# A nanobody against a Holdemania cold-shock protein

Target, a cold-shock protein from Holdemania (possibly one domain of it): MIKGTVKFFEDKKGYGFIAGDNGVDYFFHWSDLQMEGFKKAEKDQRVTFEVIQGDRGEKAGSVCLEA

Starting binder, a nanobody: EVQLVESGGGLVQAGDSLRLSCTASGRTSSIETMAWFRQAPGKEREFVSVIYRRSGRTDYADSVRGRFSISADSAKNTVYLQMNSLKPEDTAVYYCAVTSLAFRQREPLPEWFEHWGQGTQVTVSS

The predicted pose of the binder on its target:
Amino acid sequence: MIKGTVKFFEDKKGYGFIAGDNGVDYFFHWSDLQMEGFKKAEKDQRVTFEVIQGDRGEKAGSVCLEA
Amino acid sequence: EVQLVESGGGLVQAGDSLRLSCTASGRTSSIETMAWFRQAPGKEREFVSVIYRRSGRTDYADSVRGRFSISADSAKNTVYLQMNSLKPEDTAVYYCAVTSLAFRQREPLPEWFEHWGQGTQVTVSS
């Protein structure tokens, strides 16, 4: 589990990037958001996520809002 | 604002080499990733190469791997593309692009890039 901050989320295309606390920006799709009703993200939200392998390499998966 | 100016394009023969340059000016301190894309007539813009400012890592499209080399001169805010063993299928307009994202994905999408140059034409005759 890595912590990070949502850098942006593009509502129309359903994707965004998370600025990981490790200094790397991770791609995520809205389907990677784990909470029920959590179908979009907003800039500056604090999240936890897993680094997983996507079609283009490492991305964010299992994205959850920090409590 | 960031402004990008490409140069170095031209008409060459198959097997020749060319070196493209792209100089960034304006508010360049936020640039984390620099890339080259290209677009042949009637085709979509495609990824060519990327360099990540902080790590210095590079990546290439399979079609150019081993023939093209990307490098950067941070002091001059300039990125280069050395193109060796050019083929007619390399004919395209080459675009420089930059973004504030520090990702590690390969073959990044054009929409992830915030600023683009006007392009420089490379034509490779047989």
């Amino acid at each position: 589990m890595i912590k990070g901050t949502v850098k942006f989320f593009e509502d129309k295309k359903g994707y965004g990037f998370i600025a990981g606390d490790n200094g790397v920006d991770y791609f995520f799709h809205w389907s990677d958001l784990q909470m029920e009703g959590f179908k979009k993200a907003e800039k500056d939200q604090r999240v936890t996520f897993e680094v997983i392998q996507g079609d283009r390499g490492e991305k964010a998966g299992s994205v959850c809002l920090e409590a | 604002e960031v402004q990008l100016v490409e140069s170095g394009g031209g008409l060459v023969q198959a097997g020749d080499s060319l070196r493209l340059s792209c100089t960034a000016s304006g508010r360049t301190s936020s640039i984390e990733t620099m890339a080259w894309f290209r677009q042949a007539p009637g085709k979509e813009r495609e990824f060519v190469s990327v360099i990540y400012r902080r790590s210095g890592r590079t990546d290439y499209a399979d079609s150019v791997r081993g023939r093209f080399s990307i490098s950067a001169d941070s002091a001059k805010n300039t990125v280069y593309l050395q193109m060796n063993s050019l083929k007619p299928e390399d004919t395209a307009v080459y675009y420089c692009a930059v973004t504030s994202l520090a990702f590690r994905q390969r073959e990044p999408l054009p929409e992830w890039f915030e600023h683009w140059g006007q392009g420089t034409q490379v034509t490779v005759s047989s």

The site combines the target's strand aromatics Phe8, Tyr15, Phe17 and Phe27 with nearby Lys7, Val24, Asp25 and a loop carrying Arg56. The binder meets it through CDR3, and its residues are numbered sequentially, without an antibody scheme. Every structure and outcome here is computed, with each design judged at its predicted interface rather than measured.

## CDR3 across the aromatic face

In the starting binder, our first running best, Leu101 rests on the target's Lys7, Phe8, Phe17 and Asp25, and Glu107 makes a backbone hydrogen bond to Arg56. What would you anticipate from L101F+E107F?

A large decline in predicted binding. The design finds no reliable pose, so there are no new contacts to interpret, and neither ring can be blamed alone.

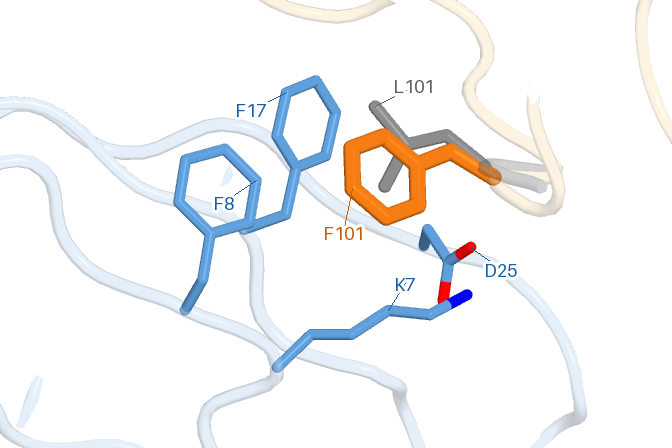
L101F beside target Lys7, Phe8, Phe17 and Asp25, with the old side chain gray, the new one orange and target residues blue. Dashes in these pictures mark polar contacts in a single prediction; the text goes by what most predictions agree on, which may be fewer bonds.

The binder's Ala102 hydrogen-bonds through its backbone to target Asp25, while Gln105 lies against Phe27 and Arg56 and bonds to the Glu58 backbone. Does A102N+Q105Y lose or gain predicted affinity?

It gains, and becomes the running best. Asn102 keeps the Asp25 bonds and adds one to the target's Gly23 backbone. Tyr105 spreads over Phe17, Phe27 and Arg56 through Glu58, bonding to the Phe27 and Glu58 backbones. Its ring plausibly fills this space better, though the changes share the credit.

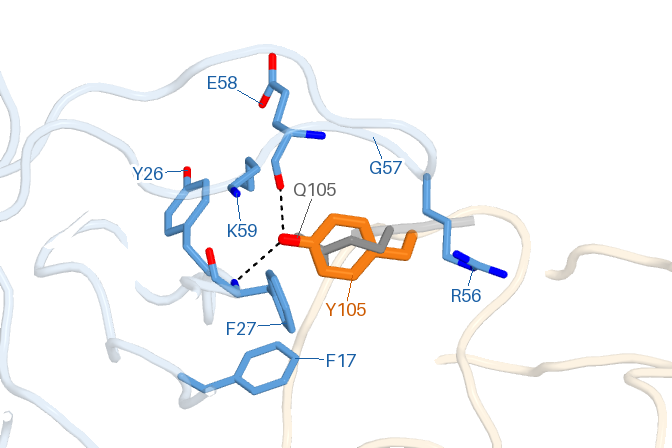
Q105Y among target Phe17, Phe27, Arg56, Gly57 and Glu58.

The binder's Ser100 makes a backbone hydrogen bond to target Lys7; its Arg57, in CDR2, and Pro110 have no lasting contact. Would R57F+S100D+P110A be a step backward?

No, a predicted step forward, and all three are carried on. Asp100 keeps the bond, while Phe57 and Ala110 stay clear of the target. The binder's Glu111 gains a salt bridge with Lys13 and packs against Tyr15, although Arg104 leaves Val24. Negative charge near Lys7 may help, as may a loop freed of proline.

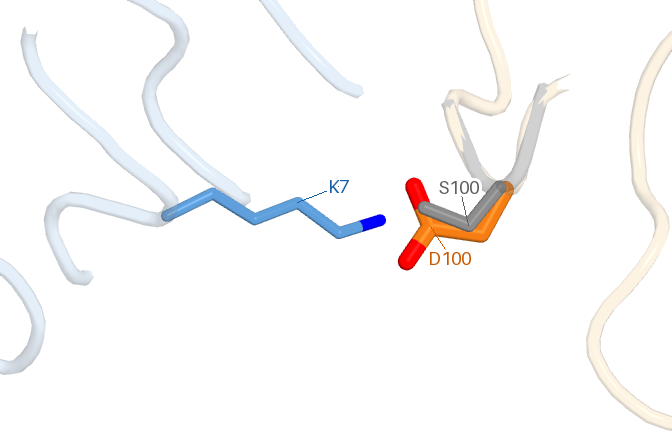
S100D next to target Lys7.

Binder residues Asp100, Leu101 and Asn102 now hold the target's Lys7, the Phe8 and Phe17 rings, and Gly23 and Asp25. Which tag fits D100S+L101D+N102Q: better, worse or tie?

Worse, by a wide predicted margin, with no trustworthy pose. Placing a carboxylate against aromatic rings and the acidic Asp25 is a likely cost, but it is not tested alone.

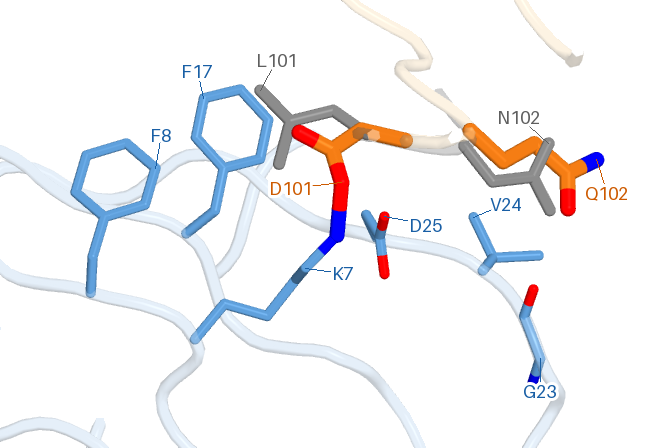
L101D and N102Q near target Lys7, Phe8, Phe17 and Gly23 through Asp25.

## Around Phe17 and Lys7

The binder's Phe103 leans on target Phe17. If you tried F103M, what would you anticipate?

An improvement in predicted binding, giving a new running best. Met103 still meets Phe17. Elsewhere, Arg106 settles against target Arg56 and Glu111 bonds to Tyr15, while Leu101 loses Lys7 and Phe8, and Tyr105 loses Phe17. A flexible hydrophobic chain may let the loop seat better, but these mixed shifts do not clearly explain the gain.

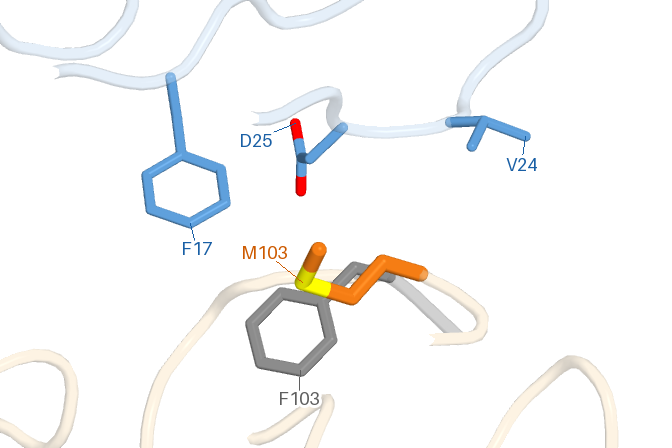
F103M with target Phe17, Val24 and Asp25.

In the running best, Asp100 has both a backbone bond and a salt bridge to target Lys7, and Asn102 bonds to Gly23 and Asp25. Can you tell whether D100H+N102W loses or gains affinity?

It loses heavily in the prediction. His100 only grazes Lys7 and Asp25. Trp102 keeps the Asp25 bonds but merely rests on Gly23. Giving up the charge pair and the Gly23 bond probably outweighs the contacts Tyr105 recovers.

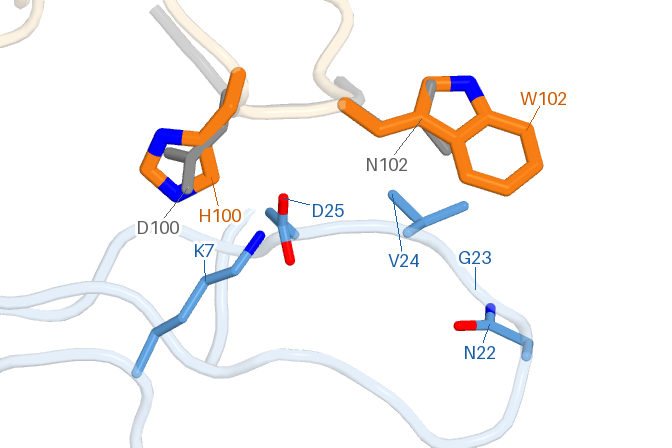
N102W and D100H near target Lys7 and Asn22 through Asp25.

The binder's Leu101 touches target Phe17 and Asp25, and Met103 also touches Phe17. Would L101Y+M103S set the binder back?

Yes, predicted binding worsens greatly. Tyr101 reaches Lys7, Phe8 and Phe17 but leaves Asp25, while Ser103 exchanges Phe17 for a bond to the Asp25 backbone. A small polar side chain may be a poor substitute for hydrophobic cover, though the tyrosine could also be responsible.

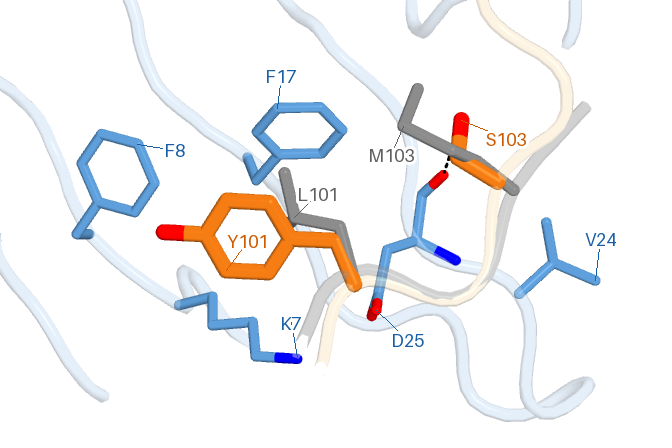
L101Y and M103S with target Lys7, Phe8, Phe17, Val24 and Asp25.

The binder's Asp100 pairs with target Lys7, and Tyr105 covers Phe27, Arg56 and Gly57. Is D100Q+Y105E better, worse or a tie?

Much worse, as modelled. Gln100 hardly reaches Lys7, and Glu105 retains only Arg56. The design gives up a salt bridge and ring packing together, and either could account for the drop.

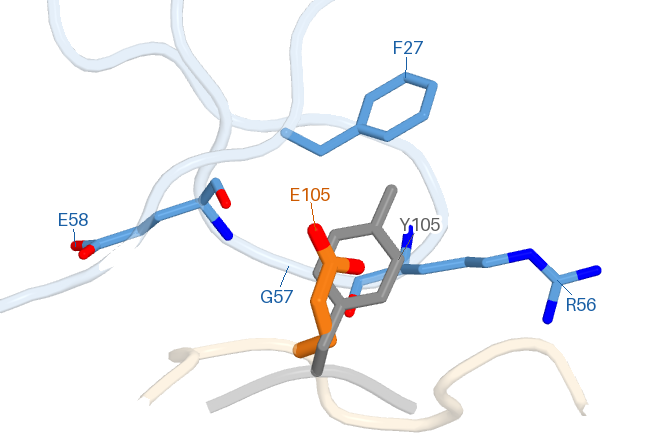
Y105E beside target Phe27, Arg56, Gly57 and Glu58.

The binder's Leu101 sits on target Phe17 and Asp25, whereas Leu109 just brushes Arg56. What do you expect from L101V+L109G?

A steep decline in predicted binding. Val101 reaches only Phe17, and Gly109 has no steady contact. The binder also loses Glu111's salt bridge to Lys13 and Trp112's packing on Tyr15. Valine may be too short, or glycine may loosen the far end of the loop.

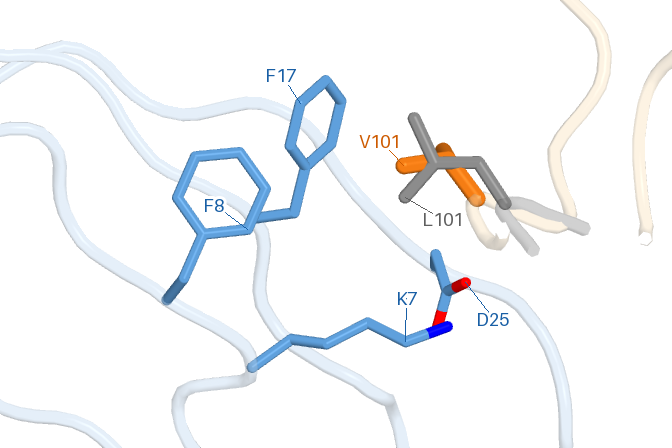
L101V near target Lys7, Phe8, Phe17 and Asp25.

Leu101 and Met103 of the binder share the target's Phe17. Does L101Q+M103L lose or gain affinity?

It is predicted to lose a great deal. Gln101 stays on Phe17 and bonds to Lys7, and Leu103 contacts Phe17, Asp25 and Tyr26. These added contacts do not explain the loss; a polar amide at 101 or a branched chain at 103 may fit poorly.

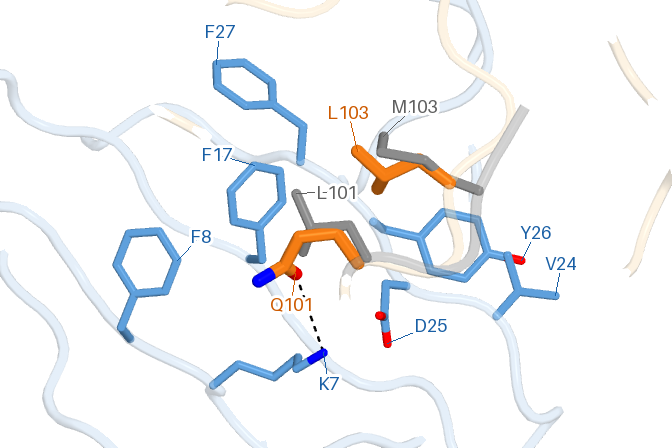
L101Q and M103L with target Lys7, Phe8, Phe17 and Val24 through Phe27.

## The Arg56 loop and the Val24 strand

The binder's Tyr105 lies across target Phe27, Arg56 and Gly57. Would Y105Q, which restores the starting residue, be a step backward?

Yes, predicted binding worsens. Gln105 touches Arg56 and bonds to the Glu58 backbone, but loses Phe27 and Gly57. This single change shows that tyrosine itself contributes to the prediction, probably through its broad ring.

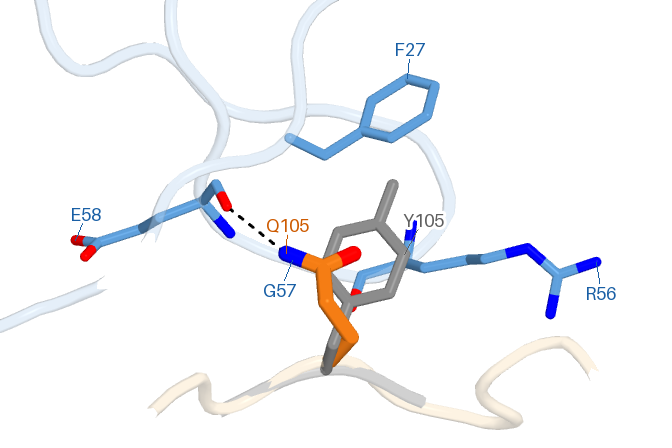
Y105Q beside target Phe27, Arg56, Gly57 and Glu58.

The binder's Arg106 packs against target Arg56 and bonds to it backbone to backbone, while Leu101 lies on Phe17 and Asp25. How would you tag L101D+R106Y: better, worse or tie?

Far worse in the prediction, with no dependable pose. Asp101 again accompanies that result, consistent with an acid being unwelcome here, but Tyr106 may contribute.

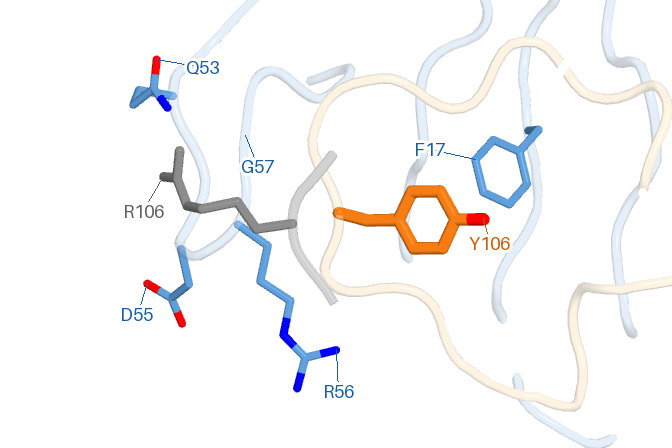
R106Y near target Phe17, Asp55, Arg56 and Gly57, with the variant laid onto the earlier design's pose.

The binder's Tyr105 covers target Phe27, Arg56 and Gly57, and Glu107 both packs against Arg56 and bonds to it through its backbone. What would you anticipate from Y105D+E107L?

A large predicted decline. Asp105 bonds to the Glu58 backbone but brings its negative charge close to that glutamate's. Leu107 has only a backbone bond to Arg56. Lost packing and charge repulsion are the likely costs.

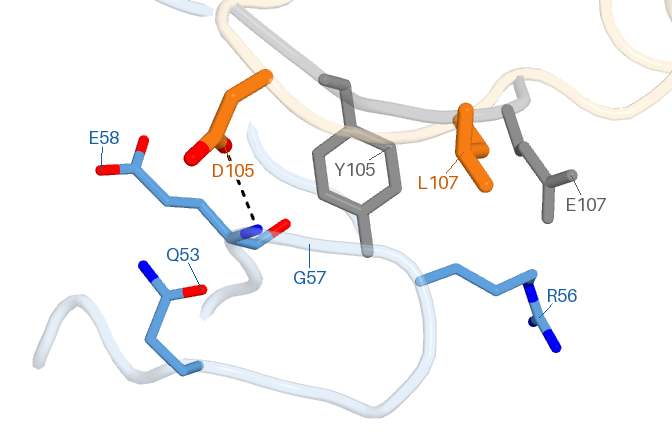
Y105D and E107L near target Arg56, Gly57 and Glu58, with the old binder laid onto the new pose.

The binder's Tyr52, in CDR2, has no persistent contact, and Arg104 only skims target Arg56 through Glu58. Does Y52N+R104F lose or gain affinity?

It gains predicted affinity and becomes the running best. Phe104 rests on target Val24, while Asn52 remains off the interface. Leu101 regains Lys7, and Tyr105 regains Phe17 and its bond to the Phe27 backbone. The hydrophobic match with Val24 is an attractive explanation, though Asn52 could act indirectly.

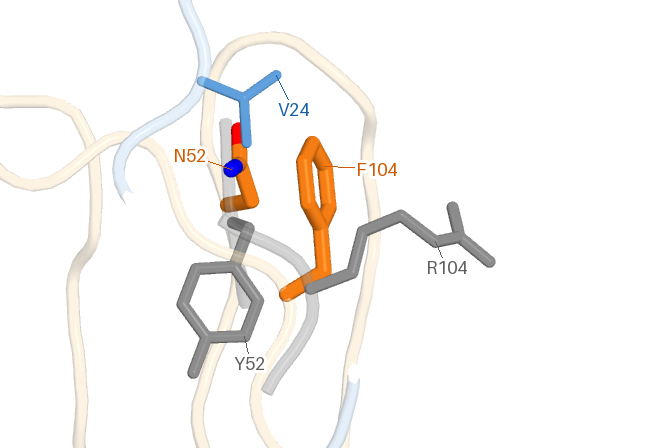
R104F and Y52N, shown with target Val24.

The binder's Asn102 bonds to target Gly23 and Asp25, and Arg106 now bonds to the Asp55 backbone as well as holding Arg56. Would N102T+R106Y be a step backward?

Yes, a large one for predicted binding. Thr102 keeps Asp25 but misses Gly23. Tyr106 keeps Arg56 and touches Gly57 but lacks the Asp55 bond. Both original side chains seem suited to reaching exposed target backbone.

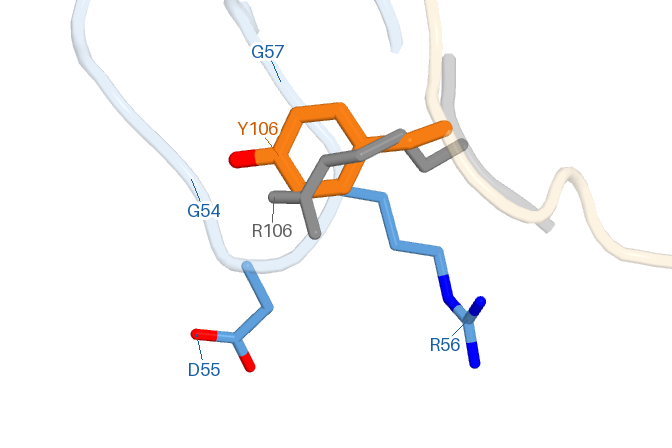
R106Y along target Gly54, Asp55, Arg56 and Gly57.

The binder's Met103 sits against target Phe17. Does M103K come out better, worse or tied?

Much worse by prediction. Lys103 leaves Phe17 for Val24, Tyr26 and a salt bridge with Glu58. Meanwhile, Asp100 loses its backbone bond to Lys7, Asn102 loses its backbone pairing with Asp25, and Phe104 leaves Val24. The new charge pair apparently cannot repay the lost hydrophobic contact and disturbed neighbours.

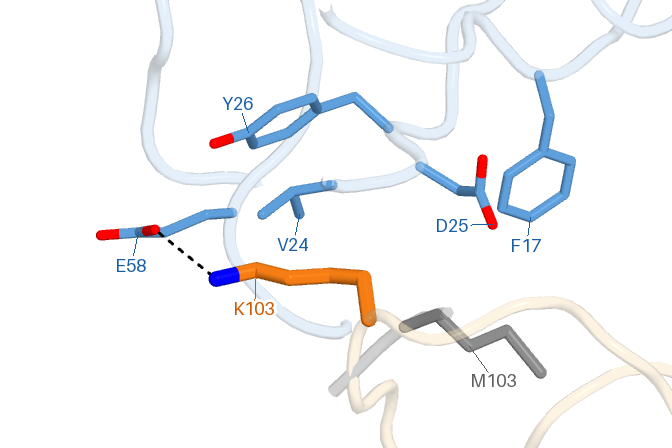
M103K among target Phe17, Val24, Asp25, Tyr26 and Glu58.

The binder's Leu101 contacts target Lys7, Phe17 and Asp25, and Arg106 holds Asp55 and Arg56. If you tried L101D+R106W, what would you expect?

A sharp predicted decline, without a credible pose. Every design containing Asp101 behaves this way, which makes it the leading suspect, although it never appears alone.

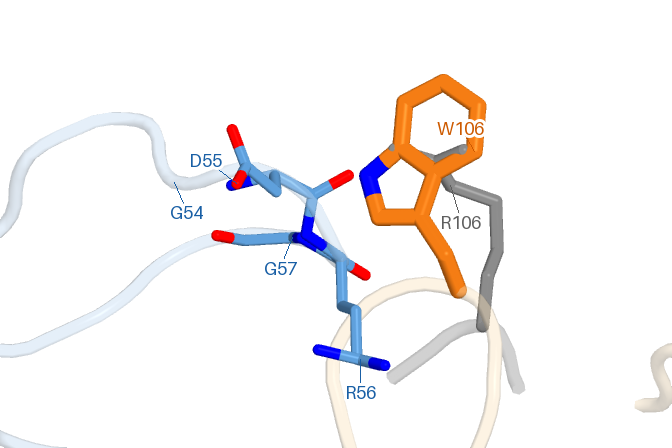
R106W near target Gly54 through Gly57, with the variant laid onto the earlier design's pose.

## The whole interface

The best design carries Y52N+R57F+S100D+A102N+F103M+R104F+Q105Y+P110A. It has a confidently modelled interface and is predicted to bind far better than the start.

Its sequence: EVQLVESGGGLVQAGDSLRLSCTASGRTSSIETMAWFRQAPGKEREFVSVINRRSGFTDYADSVRGRFSISADSAKNTVYLQMNSLKPEDTAVYYCAVTDLNMFYREPLAEWFEHWGQGTQVTVSS

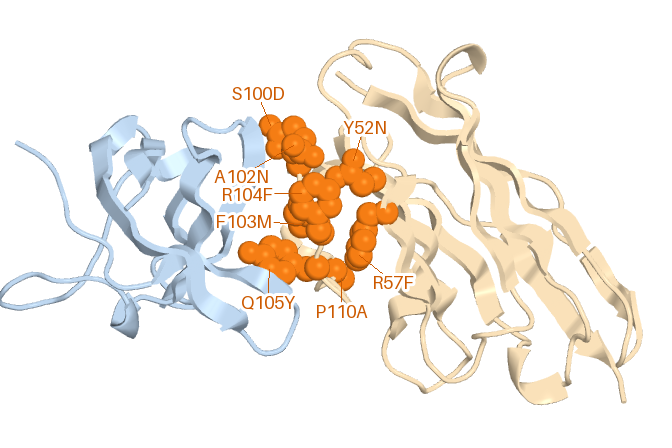
The final complex, with the target pale blue, the binder pale orange and side chains that differ from the start as orange spheres.

The predictions favor a CDR3 that covers the target's aromatic face with hydrophobic side chains. Single changes support methionine at binder position 103, on Phe17, and tyrosine at 105, between Phe27 and the Arg56 loop. Leu101 on Phe17, Phe104 on Val24 and Trp112 across Tyr15, Phe17 and Phe27 complete the cover, though their individual contributions are not isolated.

Around that core, the predictions favor binder acids at 100 and 111 facing target Lys7 and Lys13, with Asn102 and Arg106 reaching the Gly23 and Asp55 backbones. Backbone bonds from positions 102, 106 and 107 secure Asp25 and Arg56.

They disfavor lysine at 103 and, on evidence from combined changes, acids at 105 or any tested replacement of Leu101, especially aspartate. A new salt bridge or hydrogen bond is a poor trade when it costs packing on the target's aromatic face.